# Interface changes in a minibinder designed against ribosomal protein uS11

The target is uS11, a protein of the small ribosomal subunit. The site is a surface of β-strands bordered by loops and helices.

Target sequence: MAKTNNAKTVSTSEKKRKQKKFNIQKAQAHIHASFNNTIITITNEKGEAITWSSGGALGYKGSKKSTPFVAQQAAASCAKILKDYGVQEISIFVKGLGPGREAAIRGIQGTGLAVLSIKDVTSAPHNGCRAPRAPRK

Starting 66-residue minibinder: GSEYEEKFEELLEELESYKDNPAELENLIDSGEYEEKVQAIMAGMDGETAVEMIEKLDNYIEVLQQ

Structure prediction before any mutation:
């Protein structure tokens, strides 16, 4: 079957096996934009995490990790990975009000992928005194 | 509780062990080891939970770097 010694090919069948190029046609981008960092996680349709990027993963440190420029770079990194996976459509979920929020969203939008939706999923209120008690029956 | 929560706590403890060695913490991050450890925990995790975990980890790193 494998006439070549595929065991030593680290790229491992980059052309023979398609696992390095997954057939993921729809993905989700989860953006968390805090004051100190912008984090982007890529998932499949099931919501299972595939890869991620952040200002820190790009080598930026401290408050620079949250700048709009770095957020755009993180988004571009994820976009390249998305294209390598063959993704055609993406849904964006954004959380947080950090300075990289819009830059990350625009970075994903500028990739040429079809953006199906952009939803703000910022977590529960953080006003301190407010309890998350739903109305009772 | 869950499997990934246990690994998450273990990673938090590992990060805390670097509080007296900021250069080693920076090396962990710059080398890609941190990214690999996070990737290993998040495999199979739902994306919303994975993002929250990564955010907590990155916030913890920010505290350690201050």
């Amino acid at each position: 079957m494998a006439k070549t010694n595929n065991a030593k090919t680290v790229s491992t069948s980059e052309k023979k096996r398609k696992q390095k190029k997954f057939n993921i046609q729809k993905a989700q981008a989860h953006i968390h934009a805090s004051f100190n960092n912008t984090i982007i996680t890529i998932t499949n349709e099931k919501g299972e995490a595939i890869t991620w990027s952040s200002g820190g993963a790009l080598g930026y440190k401290g408050s620079k990790k949250s700048t709009p420029f770095v957020a755009q770079q993180a988004a571009a990194s994820c976009a390249k990975i998305l294209k390598d996976y063959g993704v055609q459509e993406i849904s964006i979920f954004v959380k947080g009000l950090g300075p990289g929020r819009e830059a990350a969203i625009r970075g994903i939008q500028g990739t040429g992928l079809a953006v199906l939706s952009i939803k703000d999923v910022t977590s529960a209120p953080h006003n301190g005194c407010r309890a998350p008690r739903a109305p009772r029956k | 509780g869950s499997e990934y929560e246990e690994k998450f706590e273990e990673l938090l403890e590992e990060l805390e062990s670097y509080k007296d060695n900021p250069a080693e913490l920076e090396n962990l991050i710059d080398s890609g080891e941190y990214e690999e450890k996070v990737q290993a925990i998040m495999a199979g995790m739902d994306g919303e939970t994975a993002v929250e975990m990564i955010e907590k980890l990155d916030n913890y790193i920010e505290v350690l770097q201050q």

All structures come from models, and the effects on binding are computed from them rather than measured. Each step is compared with the current lead, the best design up to that point.

## Step 1: V38F/E55H

Binder V38 (helix 3) rests against target W52, while binder E55 (helix 4) hydrogen-bonds to target H32 and touches I39. The pair is predicted to be neutral and is not kept. F38 still meets W52, and H55 retains only I39. The binder shifts, and gains and losses elsewhere may cancel.

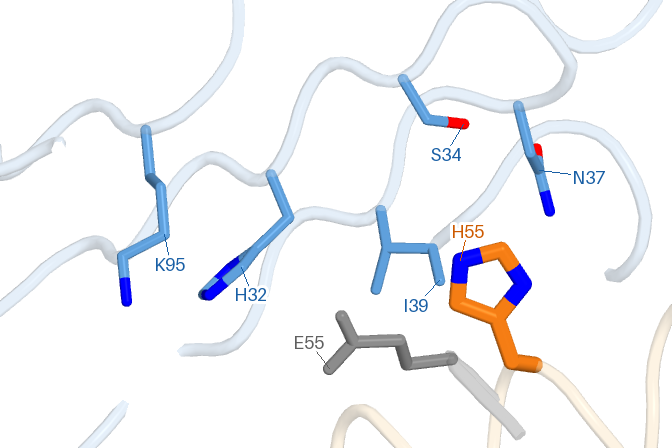
E55H, with the old side chain gray, the new one orange, and target residues including H32 and I39 blue. Here and below, any dashes link polar atoms that lie close in one sampled model; some don't hold up in repeat predictions, and the text doesn't count them.

## Step 2: V51T/E62D

In binder helix 4, V51 contacts target H32 and E62 contacts target N36. Predicted affinity increases, and this design becomes the current lead. T51 keeps H32, reaches target I39 and hydrogen-bonds to T41. D62 bonds to the target's G62 backbone and forms a salt bridge with K65. Either the added hydroxyl or the repositioned carboxylate could account for the gain.

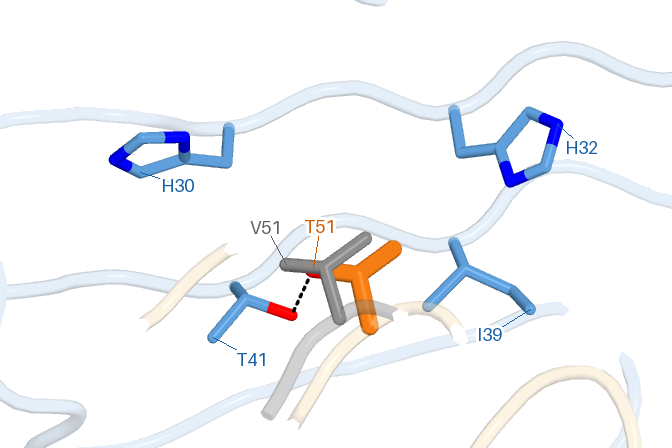
V51T with target H30, H32, I39 and T41.

## Step 3: G44L/I54R

Binder loop residue G44 shares a backbone hydrogen bond with target A49, and binder I54 (helix 4) lies against target I39 and W52. The predicted loss is large, and the pair is discarded. The binder can no longer be placed reliably. Arginine may bury a charge in a hydrophobic patch, or leucine may distort a loop that needs glycine's flexibility.

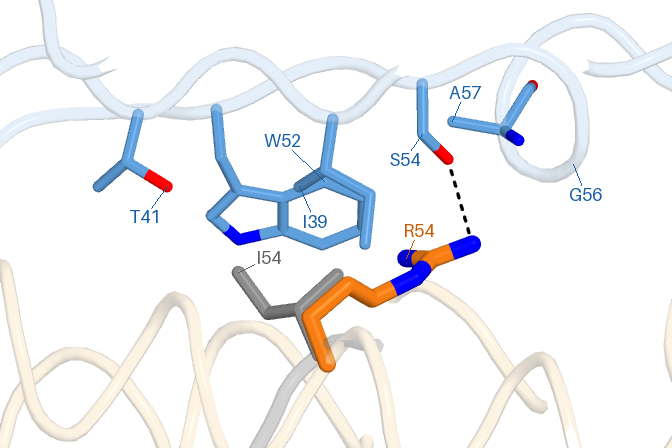
I54R with target I39, T41 and W52.

## Step 4: E35S/Q39R

In binder helix 3, E35 contacts target W52 and Q39 hydrogen-bonds to the target's I50 backbone. Computed binding is essentially unchanged, so the current lead stands. S35 makes a backbone hydrogen bond to W52 and R39 leans on target T51, apparently an even exchange of contacts.

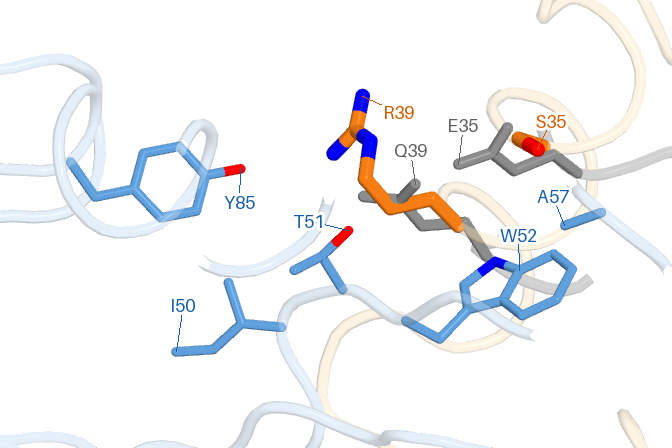
E35S/Q39R with target I50, T51 and W52.

## Step 5: E35H/D58E

Binder E35 touches target W52. Binder D58 (helix 4) hydrogen-bonds to target N37, G56 and K65, and also pairs with the charge of K65. The changes are computed to be strongly favorable and are carried forward.

H35 lies against W52 and hydrogen-bonds to it through both side chain and backbone, while neighboring Q39 switches its hydrogen bond to target T51. E58 loses the salt bridge but adds bonds to target S54 and the A57 backbone. Closer engagement around W52 plausibly helps, although neither change is tested alone.

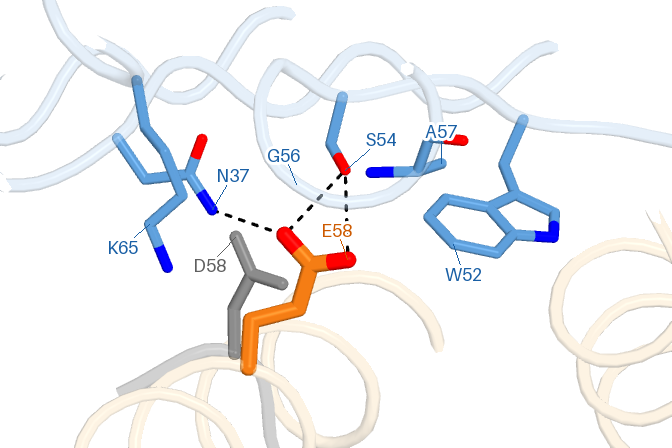
D58E with target N37, S54, G56, A57 and K65.

## Step 6: A43L/E58D

Binder loop residue A43 grazes target A49, and binder E58 bonds to target N37, S54, A57 and K65. The result is predicted to be neutral, and neither change is adopted. L43 reaches target I50, while D58 keeps those bonds except the one to A57. Either acid seems to suit this polar patch.

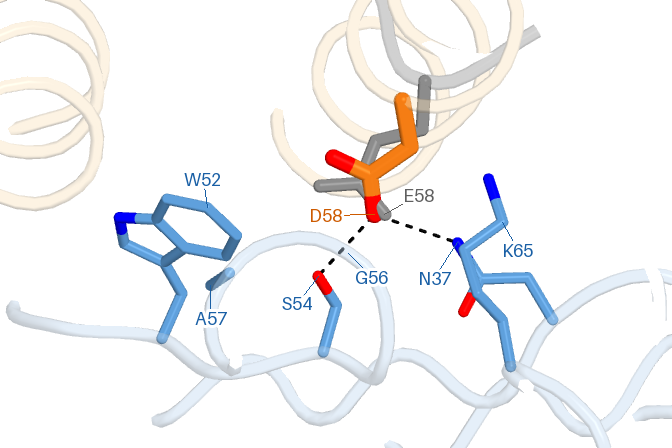
E58D with target N37, S54, A57 and K65.

## Step 7: Y34W/E58M

Binder Y34 (helix 3) sits against target W52, and binder E58 occupies the polar patch around target N37 and S54. Computed binding goes down, and the current lead is retained. W34 still contacts W52, whereas M58 touches target N37, I39 and G56 without hydrogen bonding. Losing the carboxylate is a likely cost, though the larger ring may contribute.

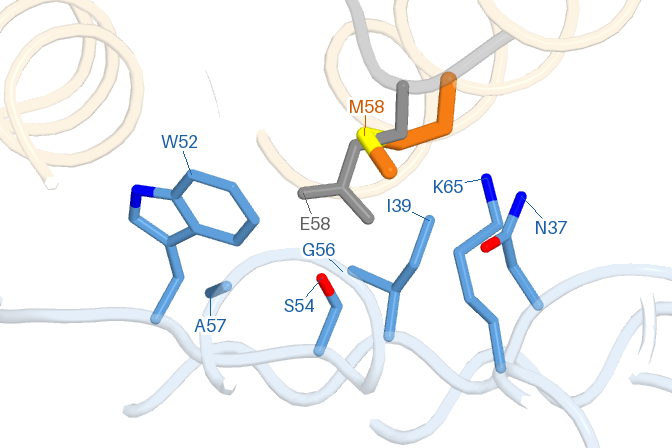
E58M with target N37, I39, S54 and G56.

## Step 8: Y34W/V38W

Binder Y34 and V38, a turn apart in helix 3, both contact target W52. The pair is predicted to be deleterious and is dropped. Both tryptophans touch W52, but binder E58 loses its backbone bond to target K65. The bulky rings may crowd each other and nudge the binder out of position.

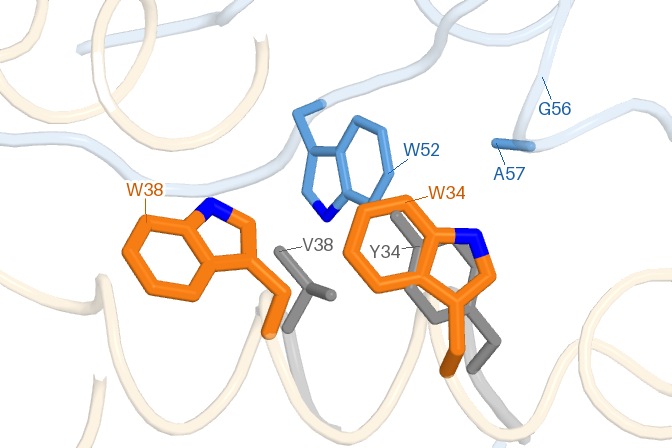
Y34W/V38W with target W52, G56 and A57.

## Step 9: M42L/A43V

Binder M42 (helix 3) spans target A49, T51 and W52, and the adjacent A43 brushes A49. Predicted affinity holds about level, leaving the current lead in place. L42 keeps A49 and W52 but not T51, and V43 only skims the target. Leucine probably preserves the hydrophobic contact that matters most.

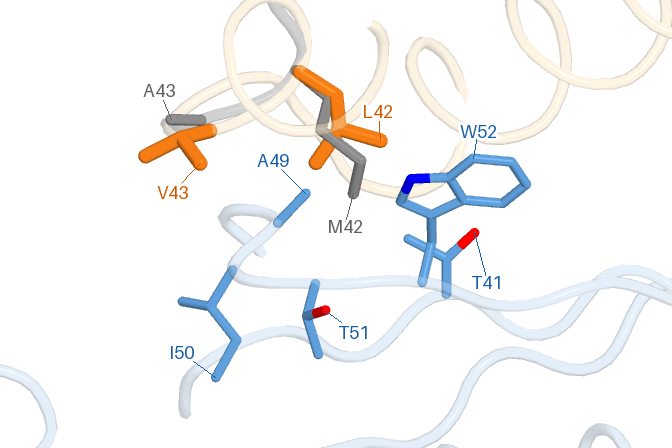
M42L/A43V with target A49, I50, T51 and W52.

## Step 10: E36D/G47A

Binder E36 (helix 3) has no persistent target contact. Binder G47 (helix 4) shares a backbone hydrogen bond with the target's own G47. The outcome is a predicted gain, and both changes enter the current lead. A47 keeps that bond and adds contact with target H30, while D36 remains unengaged. The added methyl, which also favors helix formation, is the likelier cause, but it is not isolated.

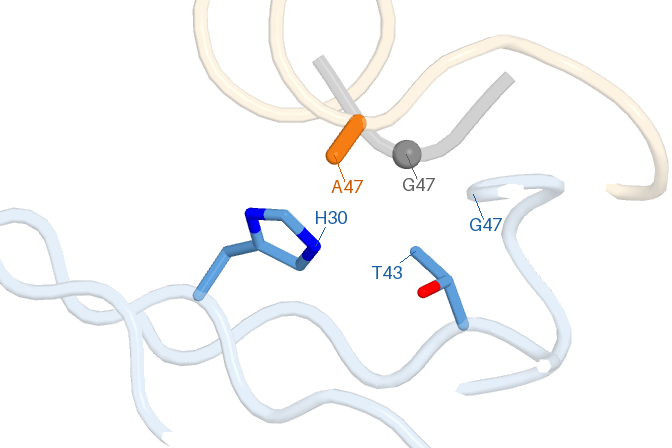
Binder G47A with target H30, T43 and G47.

## Step 11: V38Y/D46Y

Binder V38 contacts target W52, and binder loop residue D46 lightly touches target G47. Predicted affinity decreases sharply, and the pair is rejected. Y38 meets W52 and Y46 meets target E48, but binder H35 loses a backbone bond to W52 and binder I29 leaves target A57. Phenylalanine at 38 appears tolerated in step 1, so the hydroxyl or the altered loop may matter more than ring size.

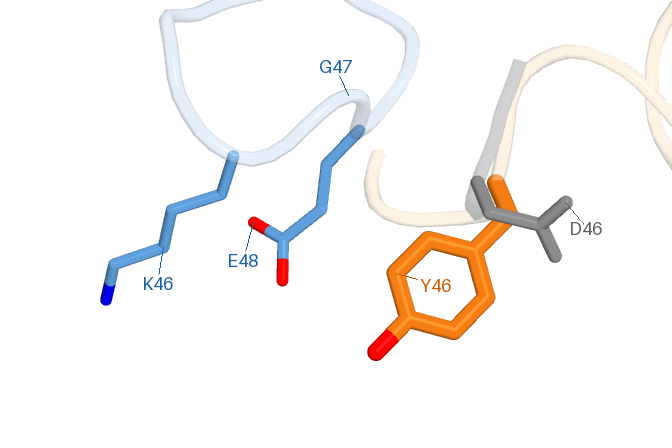
D46Y with target K46, G47 and E48.

## Step 12: G32I/A50Q

Binder G32 lies in a loop with no lasting target contact, and binder A50 (helix 4) just reaches target T41 and A49. The pair is computed to be strongly unfavorable and is not kept. Q50 presses on both residues and bonds to the target's G47 backbone, yet the binder shifts, losing its I29 contact with target A57 and its Q39 contacts with target T51. Glutamine may be too large here, or isoleucine may strain the loop.

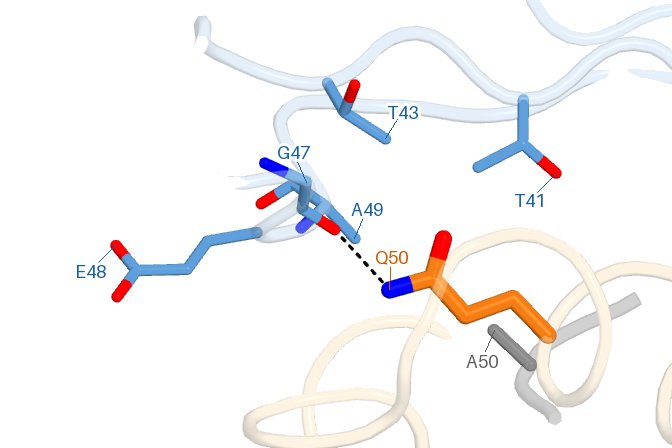
A50Q with target T41, G47 and A49.

## Step 13: M42I/A43L

Binder M42 covers target A49, T51 and W52, with binder A43 at the edge of A49. Computed binding stays about the same, as does the current lead. I42 keeps A49 and W52, and L43 adds target I50. Both positions again seem to accept varied aliphatic side chains.

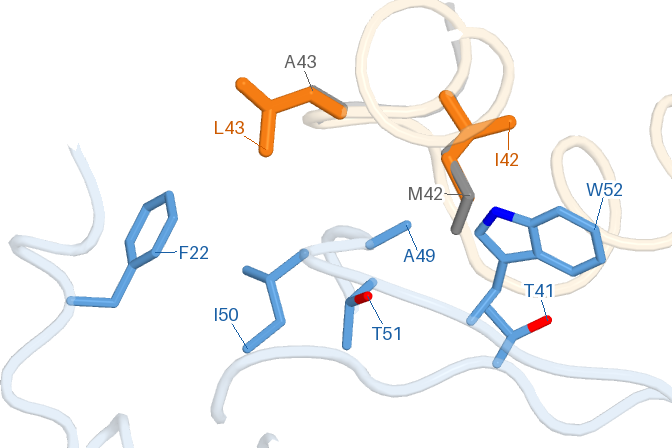
M42I/A43L with target A49, I50, T51 and W52.

## Step 14: G32S/D62W

Binder G32 has no stable partner on the target, whereas binder D62 forms a salt bridge with target K65. A predicted loss follows, and the changes are set aside. Neither new residue holds a target contact, and binder E58 loses target G56 and A57. The missing charge pair is a plausible cause, although both variants that replace G32 fare worse.

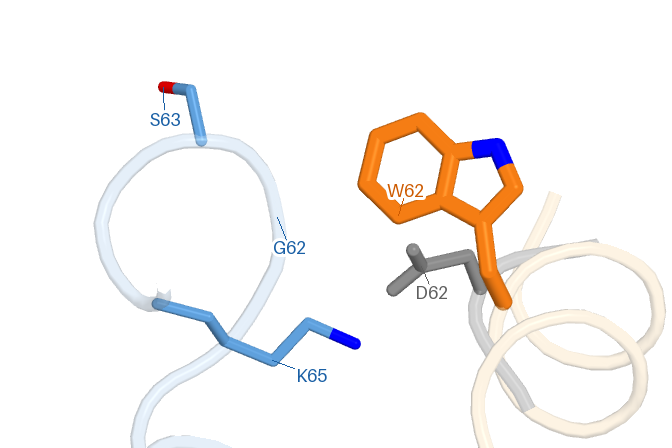
D62W with target G62, S63 and K65.

## Step 15: L12M/K56E

Binder L12 (helix 1) and K56 (helix 4) make no consistent contact with the target. The changes are predicted to be neutral and are not retained. The replacements also stay unengaged, which probably explains the lack of effect.

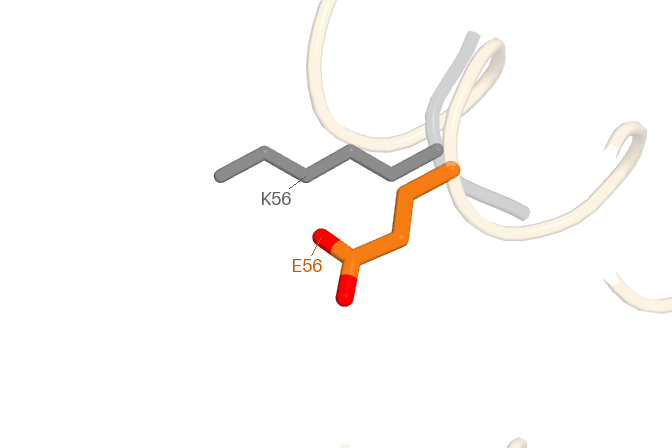
K56E, with no target residue near enough to be drawn.

## Step 16: E58D/Q65L

Binder E58 bonds to target N37, S54, A57 and K65, and binder Q65 (helix 4) lies along target K61. Predicted affinity is about the same, and the current lead stands. D58 keeps N37 and S54 and bonds to the target's G56 backbone, while L65 still touches K61. As in step 6, aspartate appears adequate, hinting that H35 supplies much of the predicted gain in step 5.

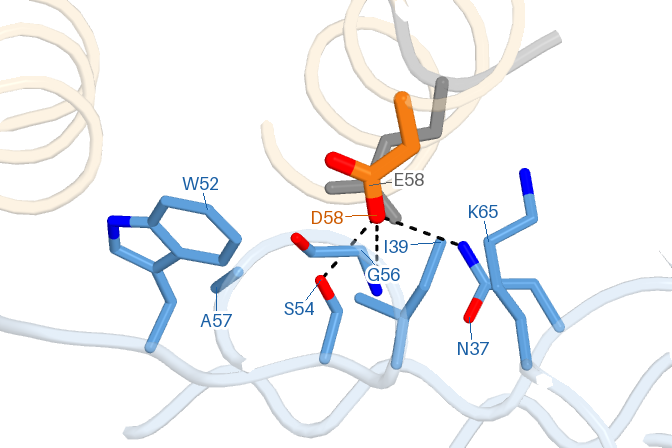
E58D with target N37, S54, G56 and A57.

## Final design: E35H/E36D/G47A/V51T/D58E/E62D

The best design is that of step 10, which also carries the changes from steps 2 and 5. Its computed binding is far better than that of the start, and its interface is modeled with confidence.

Final sequence: GSEYEEKFEELLEELESYKDNPAELENLIDSGEYHDKVQAIMAGMDAETATEMIEKLENYIDVLQQ

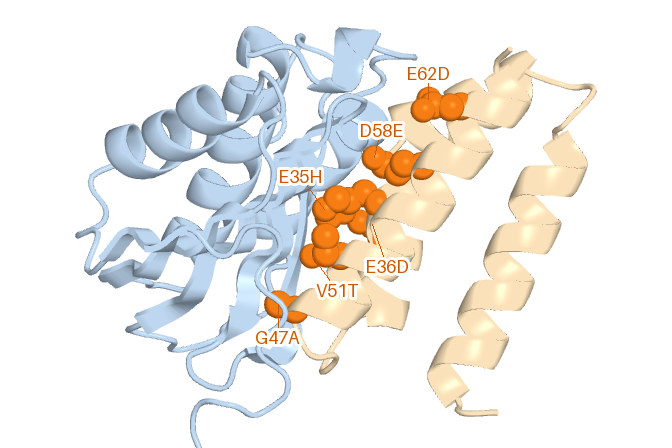
The final complex, with the target pale blue, the binder pale orange and side chains that differ from the start as orange spheres.

## What the predictions favor against uS11

The predictions favor a hydrophobic cluster around target W52, formed by binder Y34, V38, M42 and I54, with histidine at 35 adding both packing and hydrogen bonds. Position 42 also accepts leucine or isoleucine. Along the strands, binder G44, M45 and A47 make backbone bonds to target A49 and G47. Compact side chains suit this region: alanine at binder 47 and 50, and threonine at 51 facing target T41.

At the polar edge, the preferred designs have either acid at binder 58, facing target N37 and S54, and aspartate at 62 opposite target K65. Binder E26 pairs with target K61.

Because changes come in pairs, individual liabilities remain inferences. The predictions disfavor paired tryptophans beside target W52 and, in the binder, tyrosines at 38 and 46, arginine at 54, a long side chain at 50, replacement of loop glycines 32 and 44, and hydrophobic substitutes for the acids at 58 and 62.